# Reshaping a helical minibinder against a major tail protein

The target is a major tail protein from Actinomycetota, possibly a single domain of it: MSTVPLTSYFSLKNATMQIDADNFEDAITSVNFSPSTSASTVRTINSNVLREQNTAEWGCEIGLVQDLAPAGLLRYLLDHEGERKDVKFVPVVDGPTIEAKLIISPAGIGGANDGTPATGSVTLAVVGKPTFVDPA

The starting binder is a 76-residue minibinder: SAAALRAEMKAFLEFSSGLLLQFKKLAERRGMDPSFSRDVDSFLKKAEKWFDNEDYEKLAKGMQDAIEKFQDLLNQ

In silico complex, binder last:
């Protein structure tokens, strides 16, 4: 069953994006935090239902420019695959920080055959859910 | 399933409402026109009504449009 698309795409005009201590906003073309859910049922051998779980699982979709430089985001995602990293996304100057712990995955590779820089995307799993931190 | 979809939409509503409330707090801190805060509050009431009525398409699109609108105002 398809779900209604849930998007929270942000203008990146004045945004910053930090993974751990490293800023990557110059390589990022989009950021979207979205929930999805799955239902699961735990049953005993006697077919008793222990519980049904309908919980939101959060993801962070990051669009990025494919930059193969050693310090680039693409390399970073590959080098840190499987690691849990704290992400701080500030969509508006002096505004709130969206914090999330992400599980790093390598980005998919794709390209446009029109002379523009190659772009790709990756959806990183969020540990728990994203949170807000007021500005200092 | 319908239960899964409702849980997903509830998580979306909670996150997105929290974000708009943070935008409202920032606008108040900057001394922006009170209409910003009033418009956020008015929209959030509408969004909750859409959720209660299970009008999830309106909730999803309306919230995305609202986030974009208020972010743009804060970026001016």
């Amino acid at each position: 069953m398809s779900t209604v698309p849930l998007t929270s795409y942000f203008s990146l005009k004045n945004a910053t994006m930090q993974i751990d201590a490293d800023n990557f906003e110059d390589a990022i073309t989009s950021v979207n935090f979205s929930p999805s859910t799955s239902a699961s049922t735990v049953r005993t051998i006697n077919s008793n239902v222990l519980r049904e779980q309908n919980t939101a699982e959060w993801g962070c979709e990051i669009g990025l420019v494919q930059d193969l430089a050693p310090a680039g985001l693409l390399r970073y995602l590959l080098d840190h695959e499987g690691e849990r990293k704290d992400v701080k996304f500030v969509p508006v100057v002096d505004g709130p920080t969206i914090e999330a712990k992400l599980i790093i995955s390598p980005a998919g590779i794709g390209g446009a055959n029109d002379g523009t820089p190659a772009t790709g995307s990756v959806t990183l799993a969020v540990v728990g859910k994203p949170t807000f931190v007021d500005p200092a | 399933s319908a239960a899964a979809l409702r849980a997903e939409m509830k998580a979306f509503l909670e996150f997105s409402s929290g974000l708009l409330l943070q935008f409202k707090k920032l606008a108040e801190r900057r001394g922006m026109d009170p209409s910003f805060s009033r418009d956020v509050d008015s929209f959030l009431k509408k969004a909750e009504k859409w959720f209660d009525n299970e009008d999830y398409e309106k909730l999803a699109k309306g919230m995305q449009d609202a986030i974009e609108k208020f972010q743009d105002l804060l970026n001016q």

The site combines target strands, which supply F33, P35 to T37, N54 to A56, W58, I98 and F132, with loops that include V4 to S11, P91 to P96 and D134. The binder meets it with helices 1 and 3. All structures and binding effects here come from computation, not measurement. Each round alters the incumbent, the best design so far, and is compared with it.

## Round 1: A7V

Binder A7, early in helix 1, rests against target N54. Swapped into the starting design, A7V boosts predicted binding and is carried forward.

Valine keeps N54 and also reaches target T37, T55 and A56. Its branched side chain probably fills space that alanine leaves open against the strands.

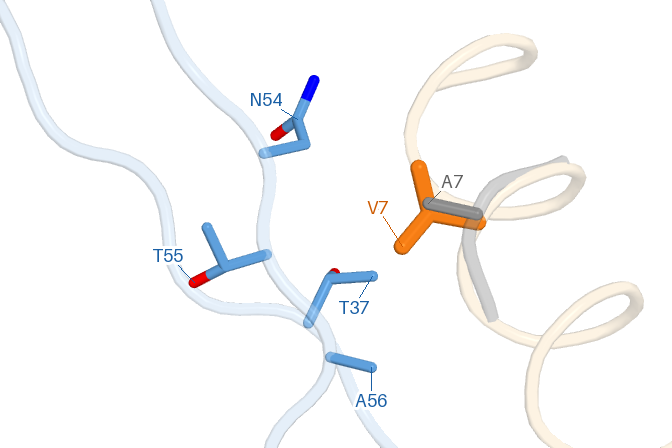
A7V beside target T37, N54, T55 and A56, with the old side chain gray, the new one orange and target residues blue. Here and below, any dashes link polar atoms that lie close in one sampled model; the text follows the consensus of the predictions, so the two can differ.

## Round 2: I67V

Binder I67, in helix 3, lies against target S8 and F10. Carrying I67V, the design is predicted to be a weaker binder than the incumbent, so isoleucine stays.

Valine holds F10 but loses S8, and binder Q64 loses its hydrogen bond to target T7. Removing one carbon apparently loosens the fit of helix 3 along this loop.

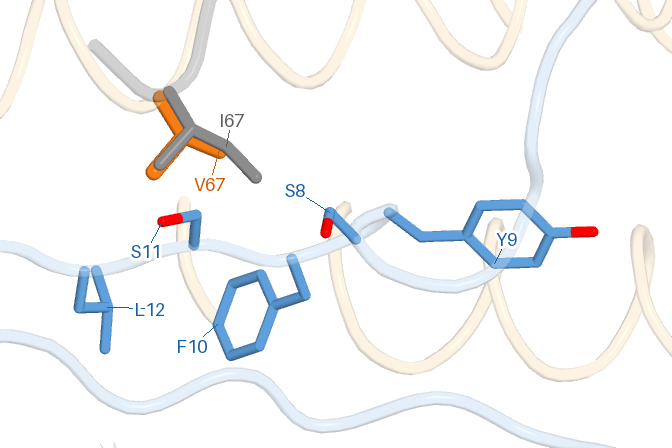
I67V with the target segment from S8 to L12.

## Round 3: L26K/Q71F

Binder L26, in helix 1, touches target V92 and G95. Q71, in helix 3, sits against target F10 and S11 and hydrogen-bonds to the backbone of S11 and P91. Swap in L26K/Q71F and the design ends up a far weaker binder by prediction. The pair is discarded.

The variant cannot be placed reliably on the target. Lysine brings charge to a nonpolar contact and phenylalanine cannot replace the amide's hydrogen bonds, so either could be responsible.

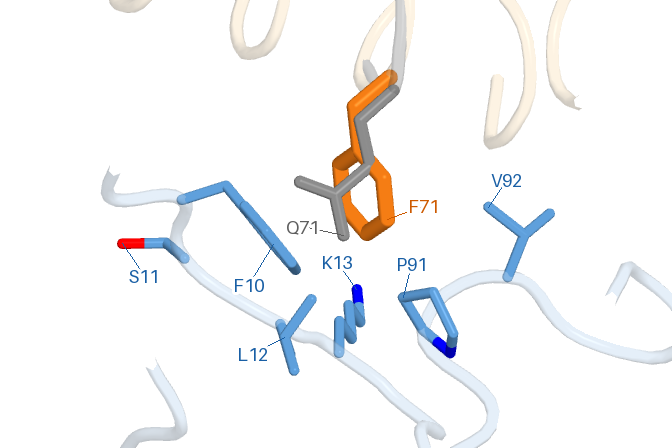
Q71F with target F10 to K13, P91 and V92.

## Round 4: L19V/K25R

In helix 1, binder L19 contacts target F10 and F132, while K25 forms a salt bridge with target D134. Following L19V/K25R, modelled binding is reduced, and the incumbent stands.

Valine still touches both rings and arginine keeps the salt bridge, but binder F12 loses target P35 and I67 loses target S8. The shorter valine may change how the helices settle, although its effect cannot be separated from arginine's.

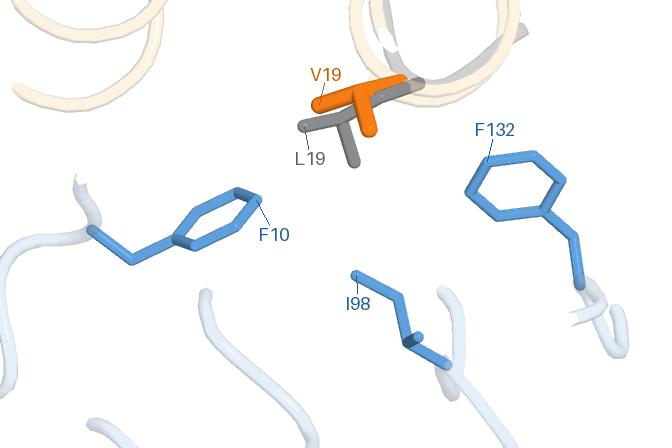
L19V with target F10, I98 and F132.

## Round 5: G18F/R29M

Both positions are marginal contacts on helix 1: binder G18 grazes target F132, and R29 grazes target D94 and P135. Following G18F/R29M, the binder is expected to bind much less tightly, so neither substitution is kept.

The new ring lies against F132, while methionine finds no steady partner. Binder Q22 loses F132, A11 loses target W58 and I67 loses target S8. The ring may displace existing packing, though the loss of arginine could also matter.

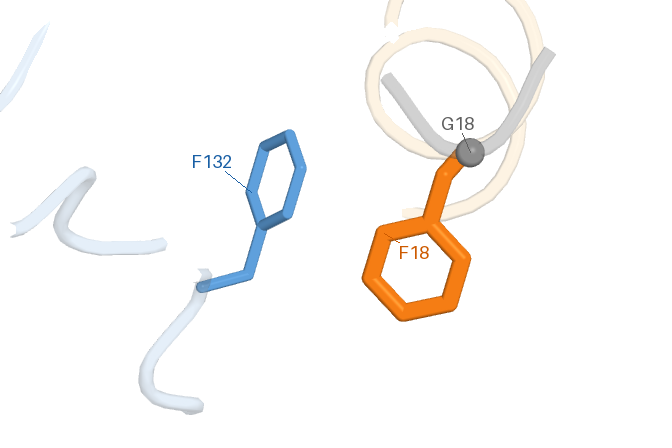
G18F beside target F132.

## Round 6: E8D/Q64E

Binder E8, in helix 1, touches target S36 and hydrogen-bonds to the side chain and backbone of T37. Q64, in helix 3, hydrogen-bonds to target T7 and the backbone of S8 and Y9. The E8D/Q64E variant underperforms the incumbent in predicted binding and is set aside.

Aspartate preserves the bonds to T37, whereas E64 only brushes S8. Glutamate cannot donate hydrogen bonds as glutamine does, making position 64 the likelier cause.

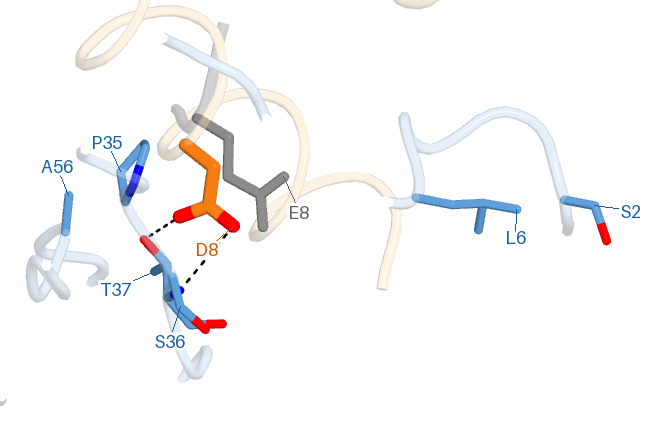
E8D with target L6, P35, S36, T37 and A56.

## Round 7: E8Q

Binder E8 still hydrogen-bonds to target T37 and lies against S36. Introduced into the incumbent, E8Q does not appreciably alter computed binding, and glutamate is retained.

Glutamine gives up T37 but touches target L6, P35 and S36 and hydrogen-bonds to the P35 backbone. One polar arrangement seems to compensate for the other.

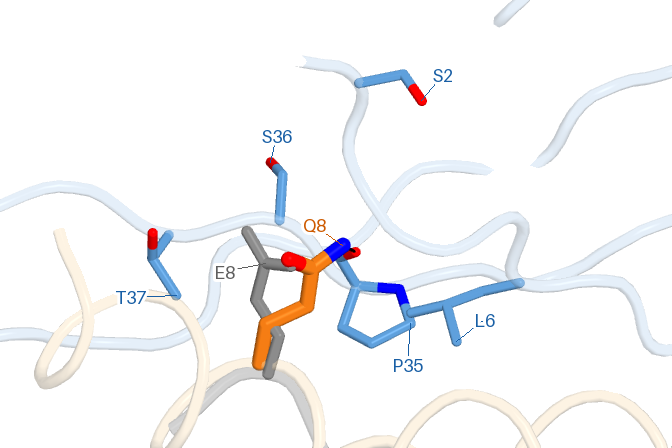
E8Q with target L6, P35, S36 and T37.

## Round 8: F12H/F23W

In helix 1, binder F12 contacts target L6, T7 and P35, and F23 contacts target V92. Carrying F12H/F23W, the design is predicted to be a stronger binder and becomes the incumbent.

Histidine keeps phenylalanine's partners and adds hydrogen bonds to target S8 and the T7 backbone. Tryptophan extends from V92 to target F10, P91 and P96, a nonpolar patch suited to a broad ring. Binder F15 also gains target F10, and L19 gains target I98. Either substitution could account for the improvement.

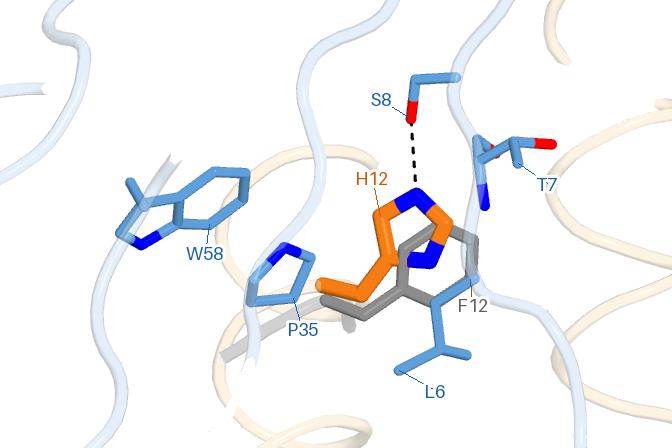
F12H with target L6, T7, S8, P35 and W58.

## Round 9: E8Q/E57G

Binder E8 contacts target L6 and S36 and bonds to T37, while E57, in helix 3, only skims target V4. Swap in E8Q/E57G and the design is predicted to bind about as well as the incumbent, which remains in place.

Q8 again switches to the target P35 backbone, and G57 has no lasting contact. Since E8Q was neutral alone, the E57 side chain probably contributes little.

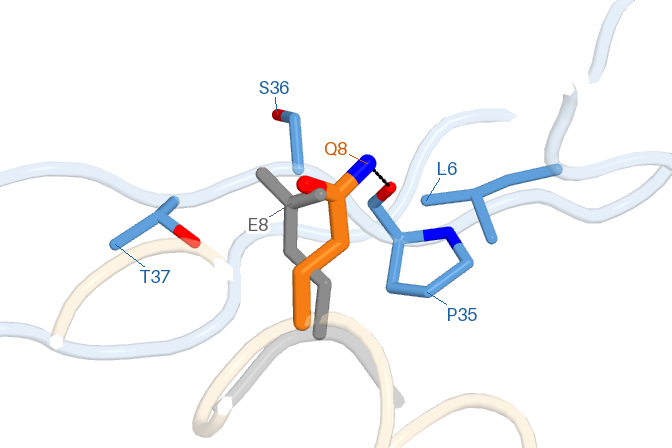
E8Q beside target L6 and P35 to T37.

## Round 10: V7N/Q71L

Binder V7 sits against target T37, T55 and A56, and Q71 bonds to the backbone of target S11 and P91. Following V7N/Q71L, computed binding is sharply reduced, and the pair is dropped.

Asparagine hydrogen-bonds to the target N54 backbone but loses T55 and A56. Leucine makes only glancing contacts and no hydrogen bonds. This round alone cannot divide the loss between them.

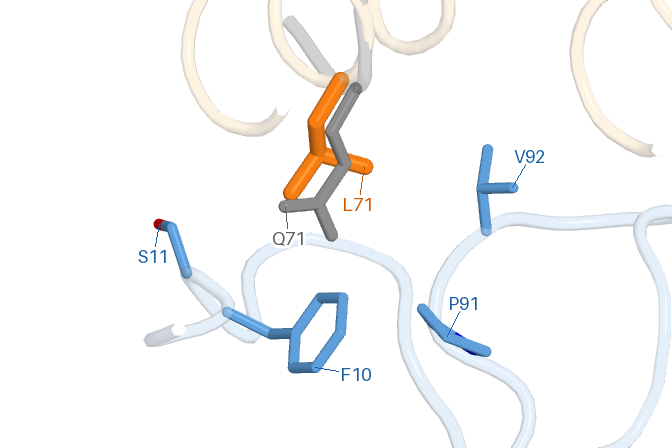
Q71L with target F10, S11, P91 and V92.

## Round 11: Q71L

Binder Q71, which links the target loops carrying S11 and P91, now changes alone. Following Q71L, the binder is expected to hold the target much less tightly, so glutamine stays.

Leucine rests on target F10 but leaves both backbone partners unbonded. This substitution suffices for a large loss, suggesting that nonpolar bulk cannot replace the amide, in keeping with rounds 3 and 10.

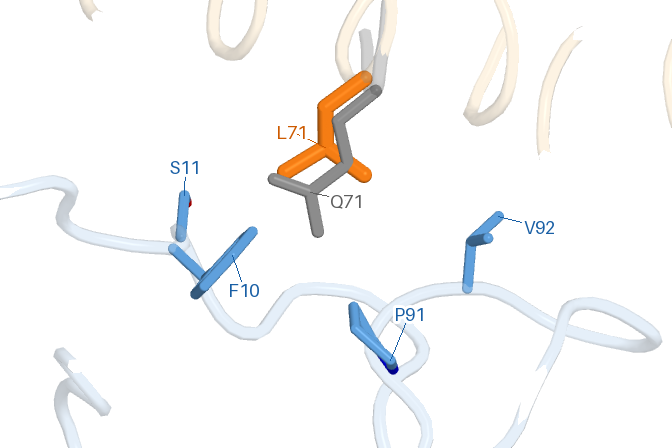
Q71L as a single substitution, beside target F10, S11, P91 and V92.

## Round 12: H12F/Q71E

Binder H12 hydrogen-bonds to target T7 and S8, and Q71 to the target S11 and P91 backbone. The H12F/Q71E variant falls below the incumbent in modelled binding and is not adopted.

F12 retains only target L6. E71 keeps the bond to S11 but loses P91, as expected if it can accept a hydrogen bond but not donate one. That fits the other results at position 71, although H12F may contribute.

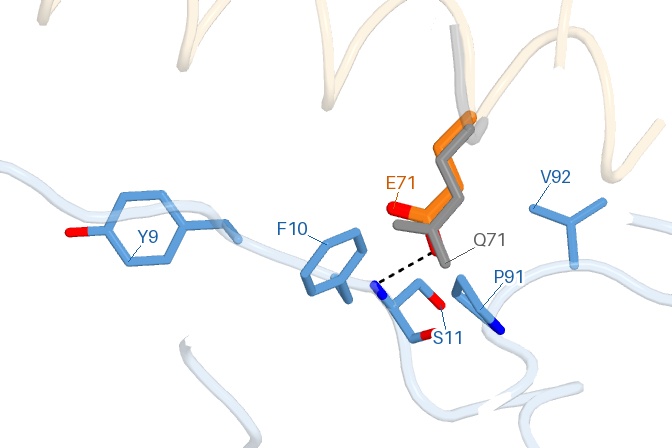
Q71E with target Y9, F10, S11, P91 and V92.

## Round 13: L5E/L19Y

In helix 1, binder L5 brushes target S2 and V4, while L19 nestles among target F10, I98 and F132. Swapped into the incumbent, L5E/L19Y severely impairs predicted binding and is discarded.

E5 remains peripheral, and Y19 touches both rings but loses I98. Tyrosine may fit poorly in a space that suits leucine, but L5E is not tested separately.

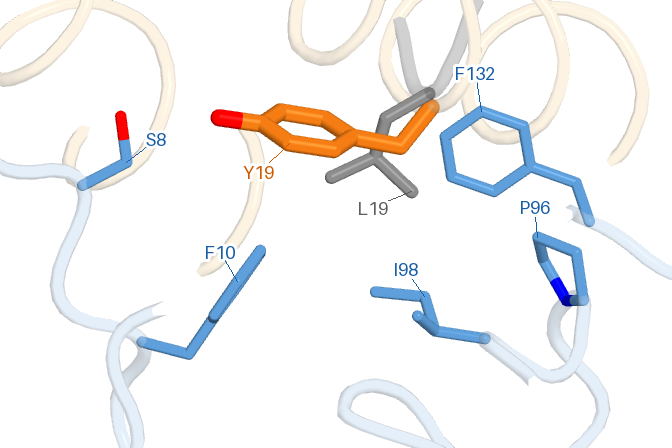
L19Y with target S8, F10, P96, I98 and F132.

## Round 14: Q64E

In the current incumbent's model, binder Q64 makes only slight contact with target T7. Carrying Q64E, the design is computed to be a weaker binder, so Q64 is kept.

Glutamate just grazes target T7 and Y9, and these sparse contacts do not explain the loss. The result does agree with round 6, suggesting that a neutral amide suits this loop better than a negative charge.

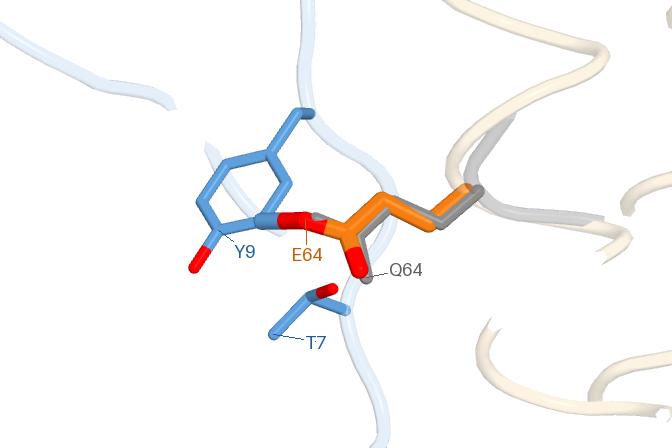
Q64E with target T7 and Y9.

## Round 15: L19T

Binder L19 occupies the space between target F10, I98 and F132. Swap in L19T and the design ends up a much weaker binder in the prediction. Leucine remains.

Threonine touches both rings but no longer reaches I98. It probably underfills the space while placing a hydroxyl in nonpolar surroundings.

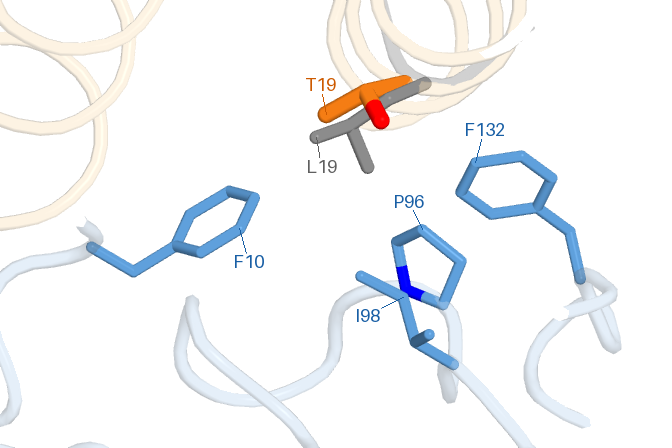
L19T with target F10, P96, I98 and F132.

## Round 16: L19E

The same binder leucine, flanked by target F10, I98 and F132, now becomes glutamate. Following L19E, predicted binding is greatly reduced, and the incumbent is unchanged.

No dependable binding arrangement emerges. Burying a carboxylate among these side chains would strip away its water without supplying a partner. With the valine, tyrosine and threonine variants, this suggests that both shape and nonpolar character matter here.

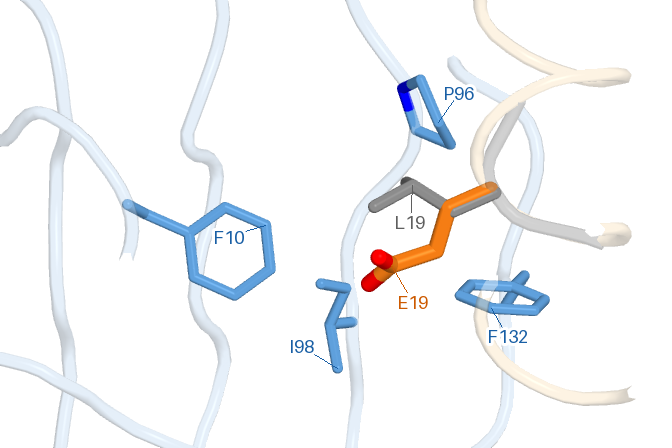
L19E laid onto the earlier design's pose, with target F10, P96, I98 and F132.

## Round 17: F15L

Binder F15, in helix 1, contacts target F10, F33, W58, I98, P130 and F132. Following F15L, the binder is predicted to bind far less tightly, so phenylalanine stays.

Leucine retains only W58 and F132. Although hydrophobic, it evidently lacks the reach and flat face needed to fill this aromatic-rich pocket.

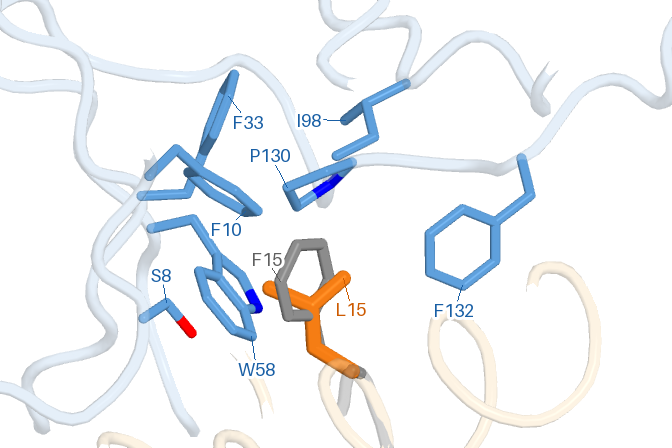
F15L with target F10, F33, W58, I98, P130 and F132.

## Round 18: H12F/Q22E

Binder H12 bonds to target T7 and S8. Q22, in helix 1, touches target P96 and hydrogen-bonds to D134. The H12F/Q22E variant outperforms the incumbent in predicted binding and replaces it.

F12 lies against target L6, T7 and P35 without histidine's hydrogen bonds. E22 contacts target P96 and F132, and binder L26 regains target V92 and G95. Improved packing may help, but E22 also sits near the like charge of D134, so the contacts do not fully explain the gain. Neither substitution can be credited alone.

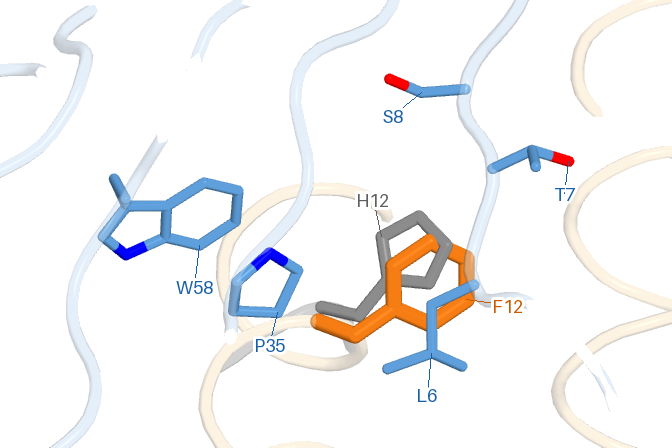
H12F with target L6, T7, S8, P35 and W58.

## The resulting design

The best design overall comes from round 18: SAAALRVEMKAFLEFSSGLLLEWKKLAERRGMDPSFSRDVDSFLKKAEKWFDNEDYEKLAKGMQDAIEKFQDLLNQ

It differs from the start by A7V/Q22E/F23W, position 12 having returned to phenylalanine. It is predicted to bind far better than the starting design, with a confidently modelled interface.

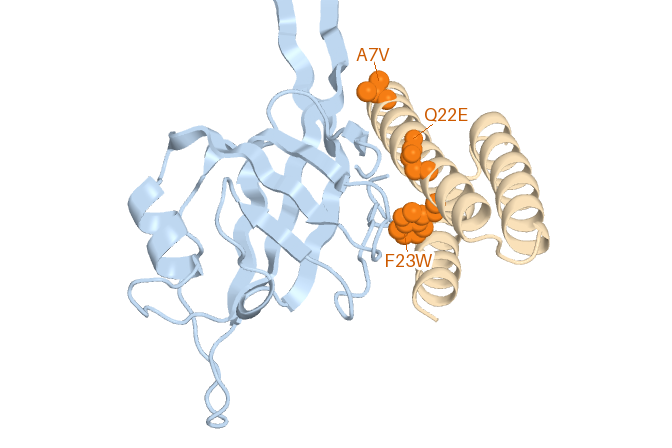
The whole final complex, with the target pale blue, the binder pale orange and side chains that differ from the start as orange spheres.

## What this target wants from a binder

The predictions favor a closely fitted hydrophobic face on helix 1. Binder F15 supplies an aromatic ring for the pocket around target F33, W58 and I98, and L19 a medium-sized aliphatic chain between target F10 and F132. Valine is preferred to alanine at binder position 7. W23 covers target F10, P91, V92 and P96, although it arrives only with another substitution, as does E22.

On helix 3, the predictions favor isoleucine at position 67 and neutral amides at 64 and 71, with Q71 bonding to the backbone of both neighboring target loops. Binder position 8 accepts glutamate or glutamine, position 12 appears in improved designs as histidine or phenylalanine, and the side chain at 57 seems dispensable.

The predictions argue against shrinking binder F15 or I67, making position 19 polar or charged, replacing Q71 with a nonpolar residue, and putting a negative charge at 64. More tentatively, because the evidence comes from paired substitutions, they also discourage bulk at 18, valine or tyrosine at 19, lysine at 26 and glutamate at 71.